Client: An arginine, set in a loop between a proline and a glycine, marks this site on an acylphosphatase from unclassified Bosea. I have a 90-residue minibinder against it.

The target is: MTALRIIVSGVVQGVGYRQWLRERALLAGVAGWVRNRSDGTVEALLAGAPDTLEALVAEARKGPRGARVTDIERREASAADHADPDFPIAPSL

The starting binder is: VPRLITPEELAALFEFGEALIAEGRELRREGASDEEVERHADDVYAFLAGVDDVAEAGVEDPEVLRALLRLARRVKREKRRLVRAARRRQ

Modelled complex:
Amino acid sequence: MTALRIIVSGVVQGVGYRQWLRERALLAGVAGWVRNRSDGTVEALLAGAPDTLEALVAEARKGPRGARVTDIERREASAADHADPDFPIAPSL
Amino acid sequence: VPRLITPEELAALFEFGEALIAEGRELRREGASDEEVERHADDVYAFLAGVDDVAEAGVEDPEVLRALLRLARRVKREKRRLVRAARRRQ
């Protein structure tokens, strides 16, 4: 089990990206959460097996048909991060 | 205060809806596999979630919101037609 935080840039808000990612995470058994940020990006915490997380990030780079992902920044999960098996859409930040 | 939807994001949402209508019609015409129908329905769900976000945030021009809601009704109708057609082929 490992944890990864990502910041997704592009045309990713207002096109259902958070809801789409949650569905993919749930299908893959990845815990975490996803939220919009005030700078127009989408942030997610992903927790699971390393190979599963890499596959999910590859899907996240595509997104739903209406999204246009231009970059995914990877960051370390912080000590305060708590992965939820229900992968909620968290409040916007 | 939540971030306002940008003109680029709004245009992308309209384009998304129009593309889904065209895709649904093509899939009905060609005969879609169960997998194609499922992927289409997942994208429709993402589109409708985007419409909900825009409606909640608000738009400056109420005619833009009305146009978006009309597009959403068309997308939903086309998806229902696709699902119905796929069931008839079973």

How do they meet?

Consultant: The binder's first two helices and an early loop cover a surface running from that arginine, Arg65, across the target's Gln13 loop to its helix bearing Trp20. All structures and binding effects here are computed, not measured in a laboratory.

Client: The first trial changes binder alanine 19 to glycine and aspartate 42 to phenylalanine. What happens?

Consultant: Predicted binding is stronger, so this becomes the template, the design that later edits build on. In helix 2, Asp42 sits near the like charge of target Glu23, whereas Phe42 rests against that glutamate and Leu27, plausibly replacing repulsion with packing. In helix 1, Gly19 gains a backbone hydrogen bond to target Arg65. Neither edit can be credited alone.

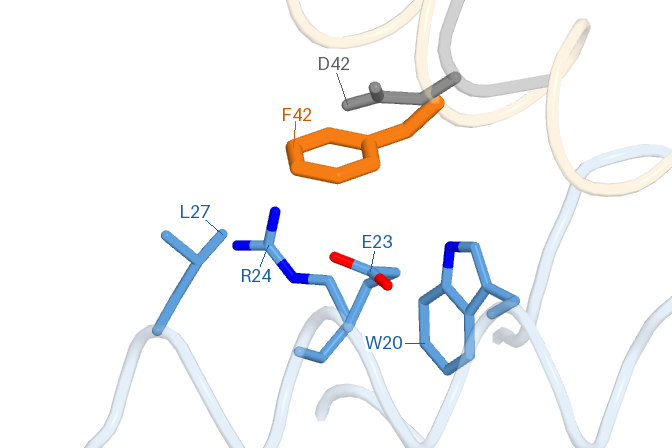
Aspartate 42 to phenylalanine, with the old side chain gray, the new one orange, and target Trp20, Glu23, Arg24 and Leu27 blue. These views use one predicted model apiece and draw its polar contacts as dashes; the discussion ignores those that don't recur across predictions.

Client: What about alanine 12 to isoleucine, in helix 1?

Consultant: Predicted binding is far weaker. Ala12 grazes target Val11, Val15 and Gly66. Isoleucine presses against Val11, but binder Glu9 loses target Gln13, suggesting that extra bulk disturbs a close fit.

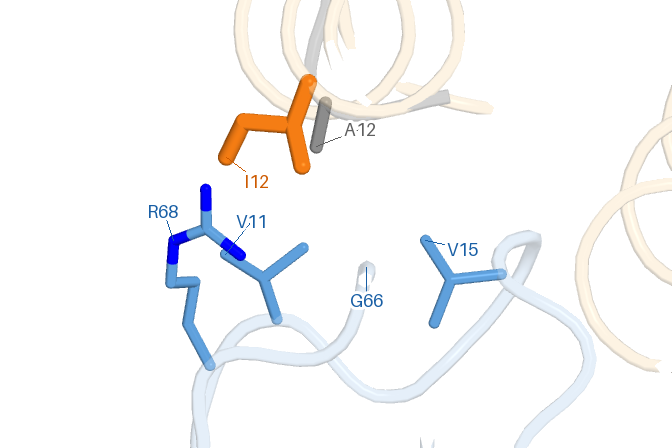
Alanine 12 to isoleucine, with target Val11, Val15, Gly66 and Arg68.

Client: And glutamate 9 to aspartate, in the same helix?

Consultant: It greatly weakens predicted binding. Glu9 lies against target Gln13, which aspartate scarcely reaches. The charge is unchanged, so length seems to matter.

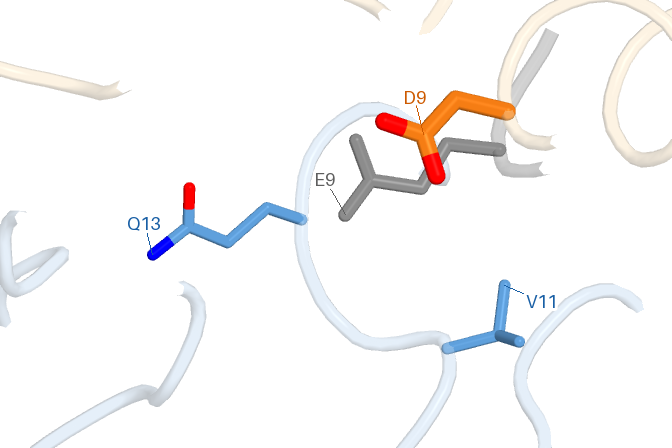
Glutamate 9 to aspartate, near target Val11 and Gln13.

Client: How does valine 54 to alanine fare, in helix 2?

Consultant: Binding is predicted to be much weaker. Val54 only brushes target Gly14, and alanine loses that touch. So slight a contact doesn't explain so large a drop.

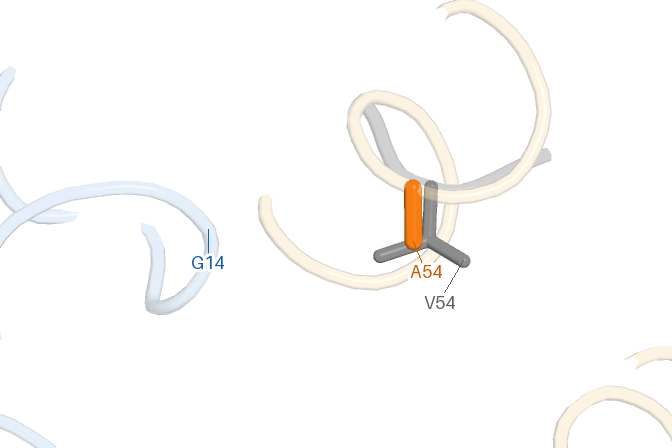
Valine 54 to alanine, with target Gly14.

Client: Next door, aspartate 53 to asparagine?

Consultant: Predicted binding is weaker. Asp53 makes a salt bridge with target Arg18 and a hydrogen bond to Gln19. Asparagine, similar in size but neutral, keeps neither, which points to the charge.

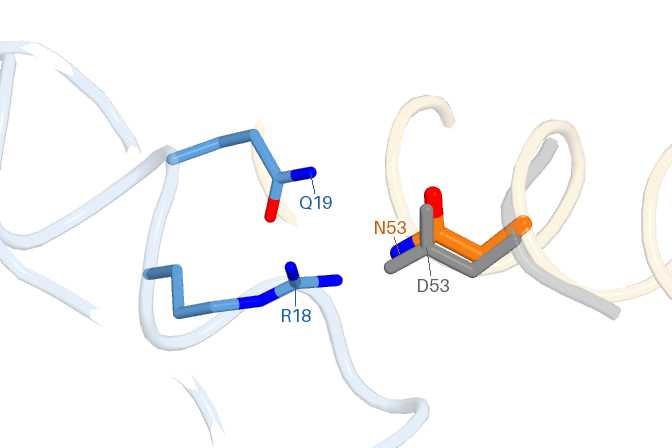
Aspartate 53 to asparagine, beside target Arg18 and Gln19.

Client: What does aspartate 43 to tryptophan do, also in helix 2?

Consultant: It leaves predicted binding far weaker. Asp43 nestles against target Arg65 and hydrogen-bonds to its backbone. The large ring may not fit, but this variant's placement is too uncertain to describe its contacts.

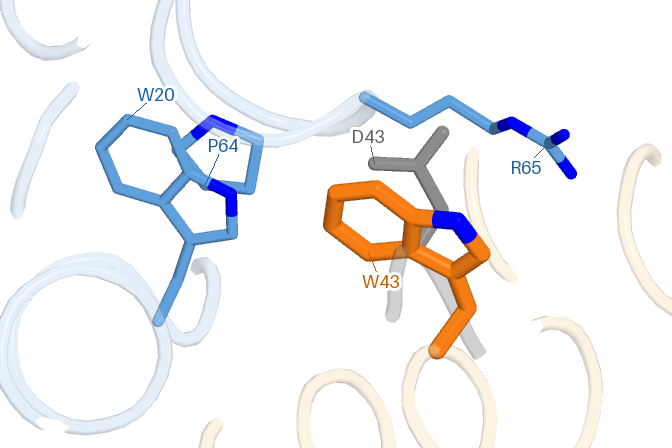
Aspartate 43 to tryptophan, with target Trp20, Pro64 and Arg65.

Client: In the binder's early loop, isoleucine 5 to glutamine?

Consultant: Predicted binding is about the same, and the template stays. Ile5 skims target Gly14, and glutamine skims Gln13 and Gly14. Some packing elsewhere lapses without evident cost.

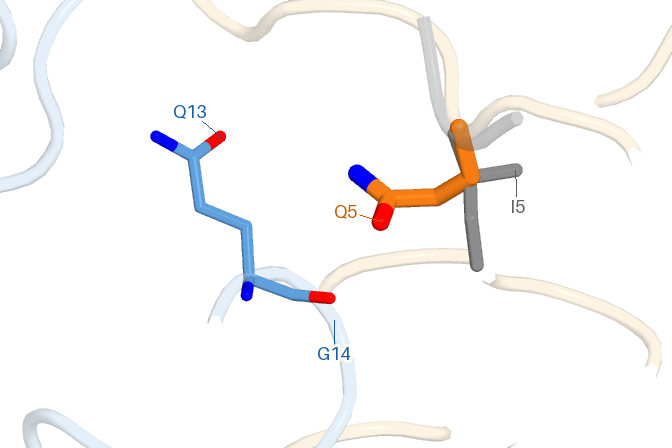
Isoleucine 5 to glutamine, near target Gln13 and Gly14.

Client: And glutamate 9 to phenylalanine?

Consultant: Much weaker binding is predicted. The glutamate that meets target Gln13 is gone, and the variant can't be placed reliably. With aspartate also faring poorly, I infer that a long, flexible polar side chain suits this spot.

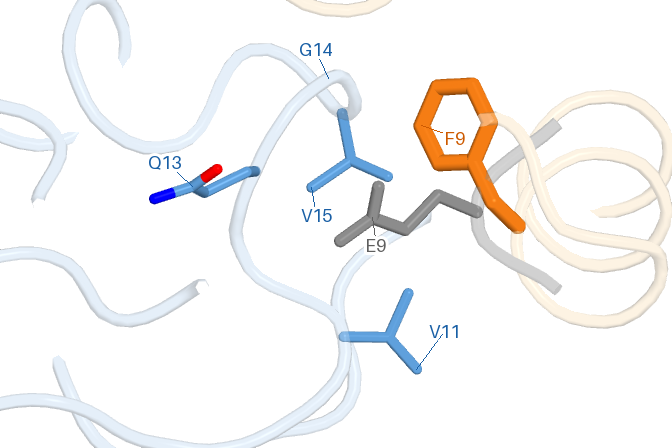
Glutamate 9 to phenylalanine, with target Val11, Gln13, Gly14 and Val15.

Client: What of arginine 3 to glutamine, in the early loop?

Consultant: That weakens predicted binding. Arg3 hydrogen-bonds to target Gln13 and lies along Ser38 and Gly40. Glutamine finds no lasting contact, perhaps for lack of reach.

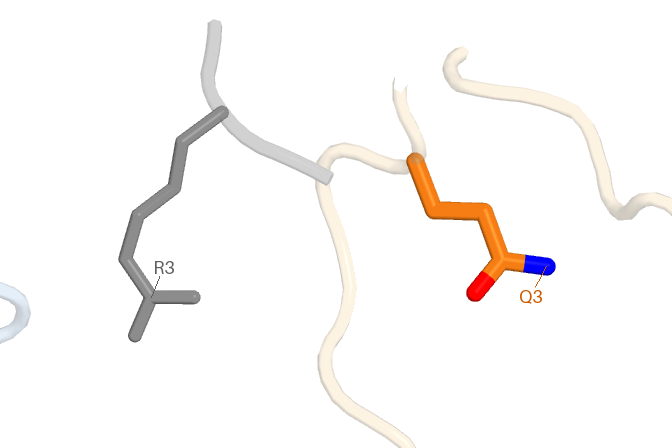
Arginine 3 to glutamine, with the old binder laid onto the new pose and no target residue close enough to draw.

Client: In helix 2, glycine 50 to alanine?

Consultant: Predicted binding is far weaker. Gly50 sits lightly over target Gly14, Val15 and Gly16. The added methyl meets Val15, while binder Arg3 and Glu9 lose their packing with target Gly40 and Gln13, respectively. Even a methyl may wedge these surfaces apart.

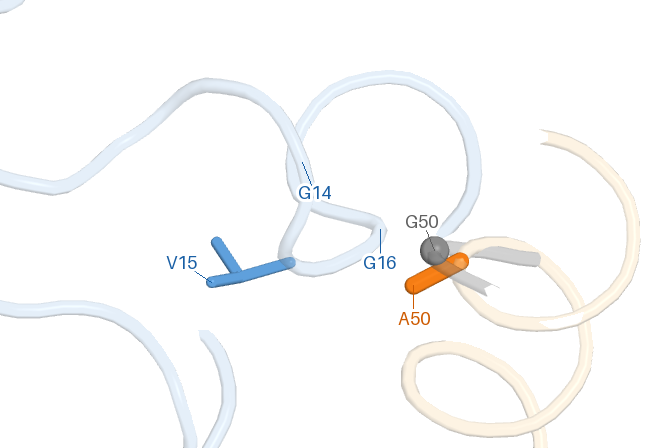
Glycine 50 to alanine, with target Gly14, Val15 and Gly16.

Client: How about aspartate 43 to alanine?

Consultant: The prediction is for much weaker binding. Alanine has no polar group to replace the hydrogen bond to target Arg65, and its modelled arrangement is unreliable. Excess bulk therefore seems not to be the only hazard here.

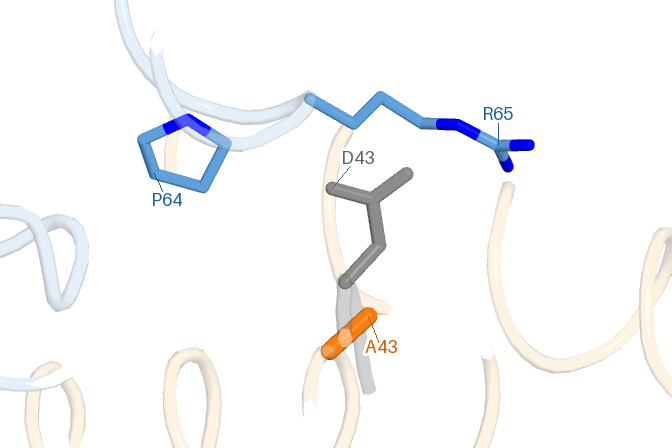
Aspartate 43 to alanine, beside target Pro64 and Arg65.

Client: And arginine 3 to threonine?

Consultant: Predicted binding comes out weaker. Threonine gives up target Gln13, Ser38 and Gly40 for faint touches on Asn36 and Ser92. Like glutamine, it lacks arginine's length and charged tip, and either could matter.

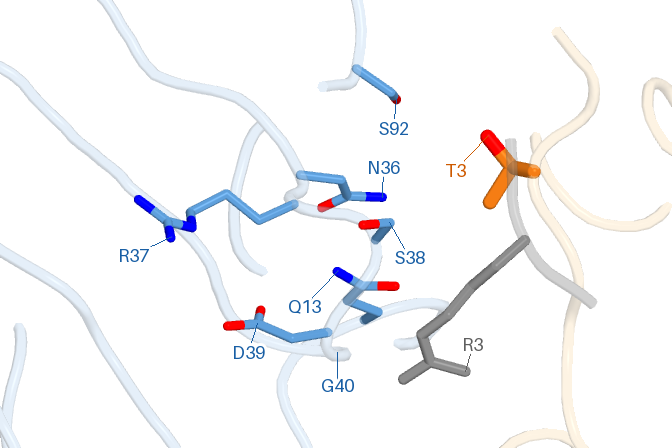
Arginine 3 to threonine, with target residues including Gln13, Asn36, Ser38, Gly40 and Ser92.

Client: What if arginine 3 to glutamine comes with aspartate 43 to glutamine?

Consultant: Together they make predicted binding far weaker. Gln3 trades arginine's contacts for a hydrogen bond and packing with target Asn36. Gln43 keeps the bond to the Arg65 backbone and touches Pro64 and Arg65. The first edit costs less alone, so losing the negative charge at 43 probably adds to the damage.

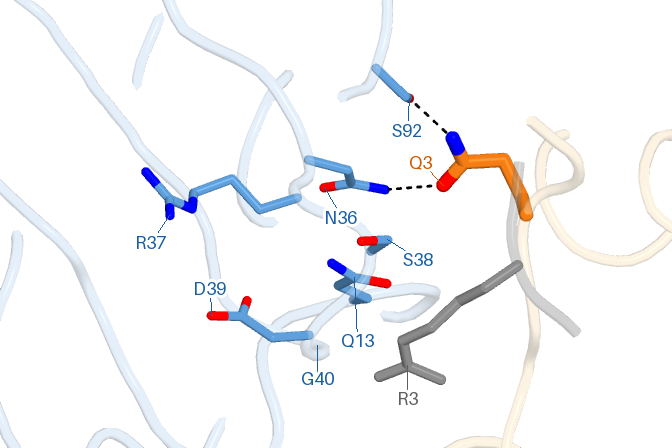
Arginine 3 to glutamine, with target residues including Gln13, Asn36, Ser38 and Gly40.

Client: In helix 2, tyrosine 45 to phenylalanine?

Consultant: Predicted binding is stronger, and the edit joins the template. Both rings lie against target Gln19 and Glu23, so the contacts don't explain the gain. Possibly the hydroxyl is costly to shield from water.

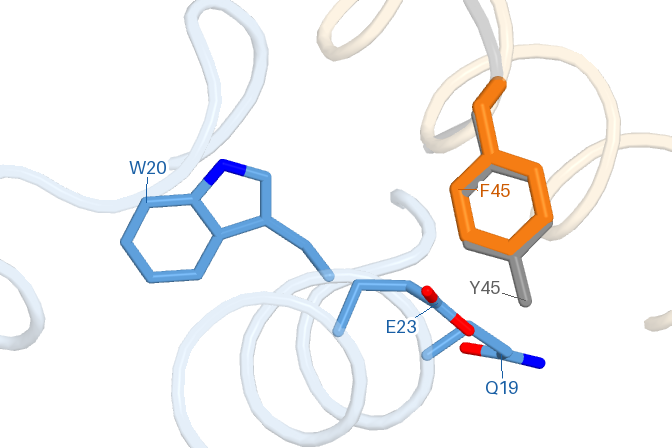
Tyrosine 45 to phenylalanine, beside target Gln19, Trp20 and Glu23.

Client: And its neighbour, alanine 46 to isoleucine?

Consultant: This strengthens predicted binding and is carried into the template. Isoleucine keeps alanine's contacts with target Gly16, Trp20 and Pro64 and adds Gln19, apparently filling spare room. Binder Phe42 shifts from target Leu27 to Trp20, and binder Val54 settles onto Gly14. At target Arg65, binder Asp43 swaps its hydrogen bond to the backbone for a salt bridge, while binder Glu23 loses some packing.

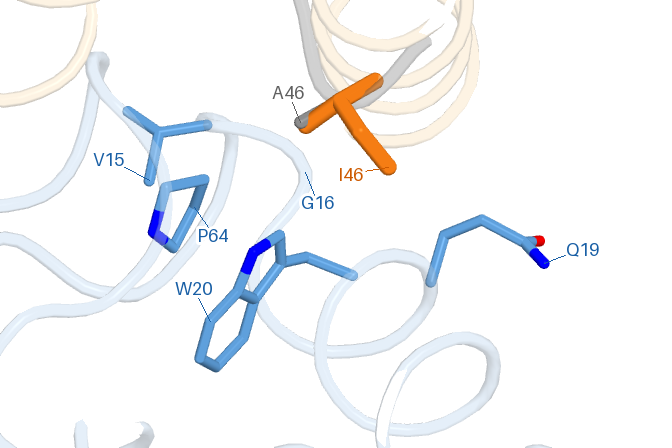
Alanine 46 to isoleucine, among target Val15, Gly16, Gln19, Trp20 and Pro64.

Client: What follows from phenylalanine 42 to aspartate with aspartate 43 to glycine?

Consultant: Far weaker predicted binding. Neither new residue holds the target, so the packing against its Trp20 and Glu23 goes, along with the Arg65 salt bridge. Glycine may also loosen the helix, but the two edits' shares can't be separated.

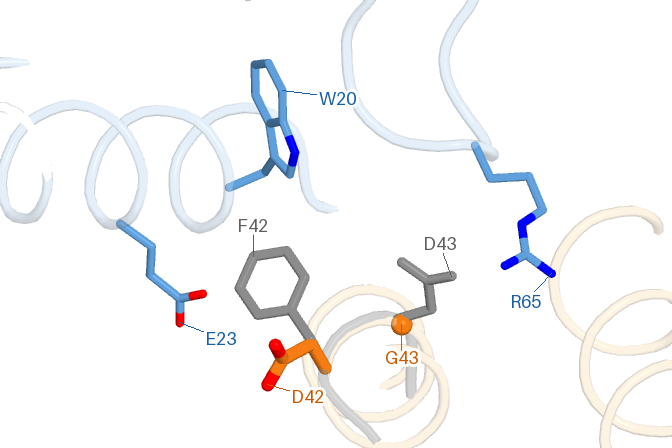
Phenylalanine 42 to aspartate and aspartate 43 to glycine, with target Trp20, Glu23 and Arg65.

Client: How about binder glutamate 23 to aspartate, in helix 1, with alanine 49 to tyrosine, in helix 2?

Consultant: Binding is expected to be weaker. Asp23 keeps the salt bridge to target Arg65, and Tyr49 meets target Gln19 as alanine does. The contacts reveal neither the cause nor which edit is responsible.

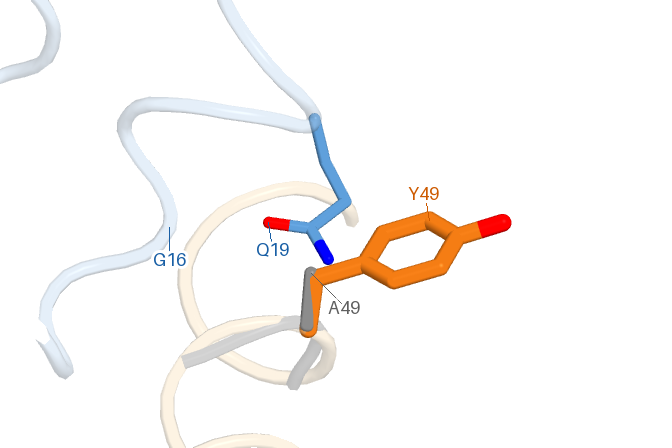
Alanine 49 to tyrosine, near target Gly16 and Gln19.

Client: And isoleucine 5 to proline with glutamate 63 to arginine?

Consultant: Predicted binding is essentially unchanged, and neither edit is kept. Proline loses only glancing contact with target Gln13 and Gly14. Position 63, in helix 3, has no settled contact with the target in either form.

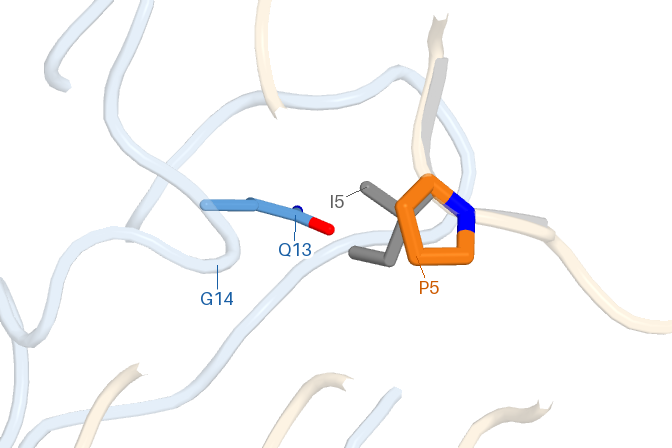
Isoleucine 5 to proline, with target Gln13 and Gly14.

Client: What about isoleucine 5 to valine with leucine 20 to histidine?

Consultant: The pair gives much weaker predicted binding. Val5 loses the light touch on target Gln13 and Gly14. His20, in helix 1, grazes target Arg65 as leucine does, but binder Asp43 loses its packing there. Since position 5 tolerates other changes, histidine is the likelier cause, though no trial isolates it.

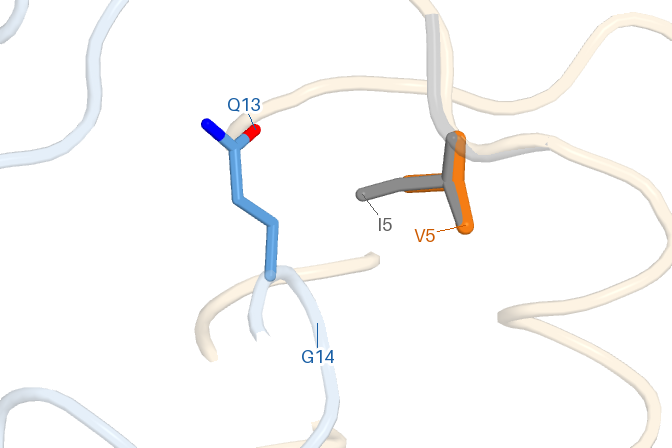
Isoleucine 5 to valine, with target Gln13 and Gly14.

Client: Which design ranks best overall?

Consultant: The template carrying alanine 19 to glycine, aspartate 42 to phenylalanine, tyrosine 45 to phenylalanine and alanine 46 to isoleucine. Its predicted binding is far stronger than the start's, and its interface is modelled with confidence.

Its sequence is: VPRLITPEELAALFEFGEGLIAEGRELRREGASDEEVERHAFDVFIFLAGVDDVAEAGVEDPEVLRALLRLARRVKREKRRLVRAARRRQ

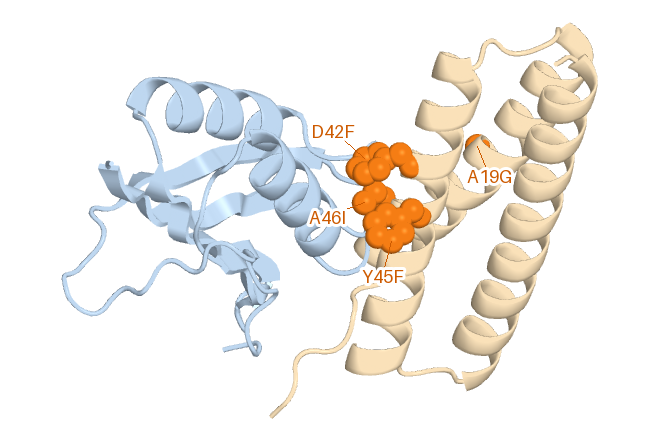
The final complex, with the target pale blue, the binder pale orange and side chains that differ from the start as orange spheres.

Client: So what does this target want from a binder?

Consultant: The predictions favor a hydrophobic patch on helix 2, with Phe42, Phe45 and Ile46 covering target Gln19, Trp20, Glu23 and Pro64. Around it, they favor acids facing the target's arginines: binder Asp43 and Glu23 at Arg65, and Asp53 at Arg18. Long polar side chains, binder Arg3 and Glu9, suit target Gln13. Binder Val54 is worth keeping, and probably Leu20, while position 5 appears more forgiving.

They disfavor added bulk at binder Ala12 and Gly50, shorter side chains at 3, 9 and 54, neutral replacements at 43 and 53, and probably an acid at 42, opposite target Glu23.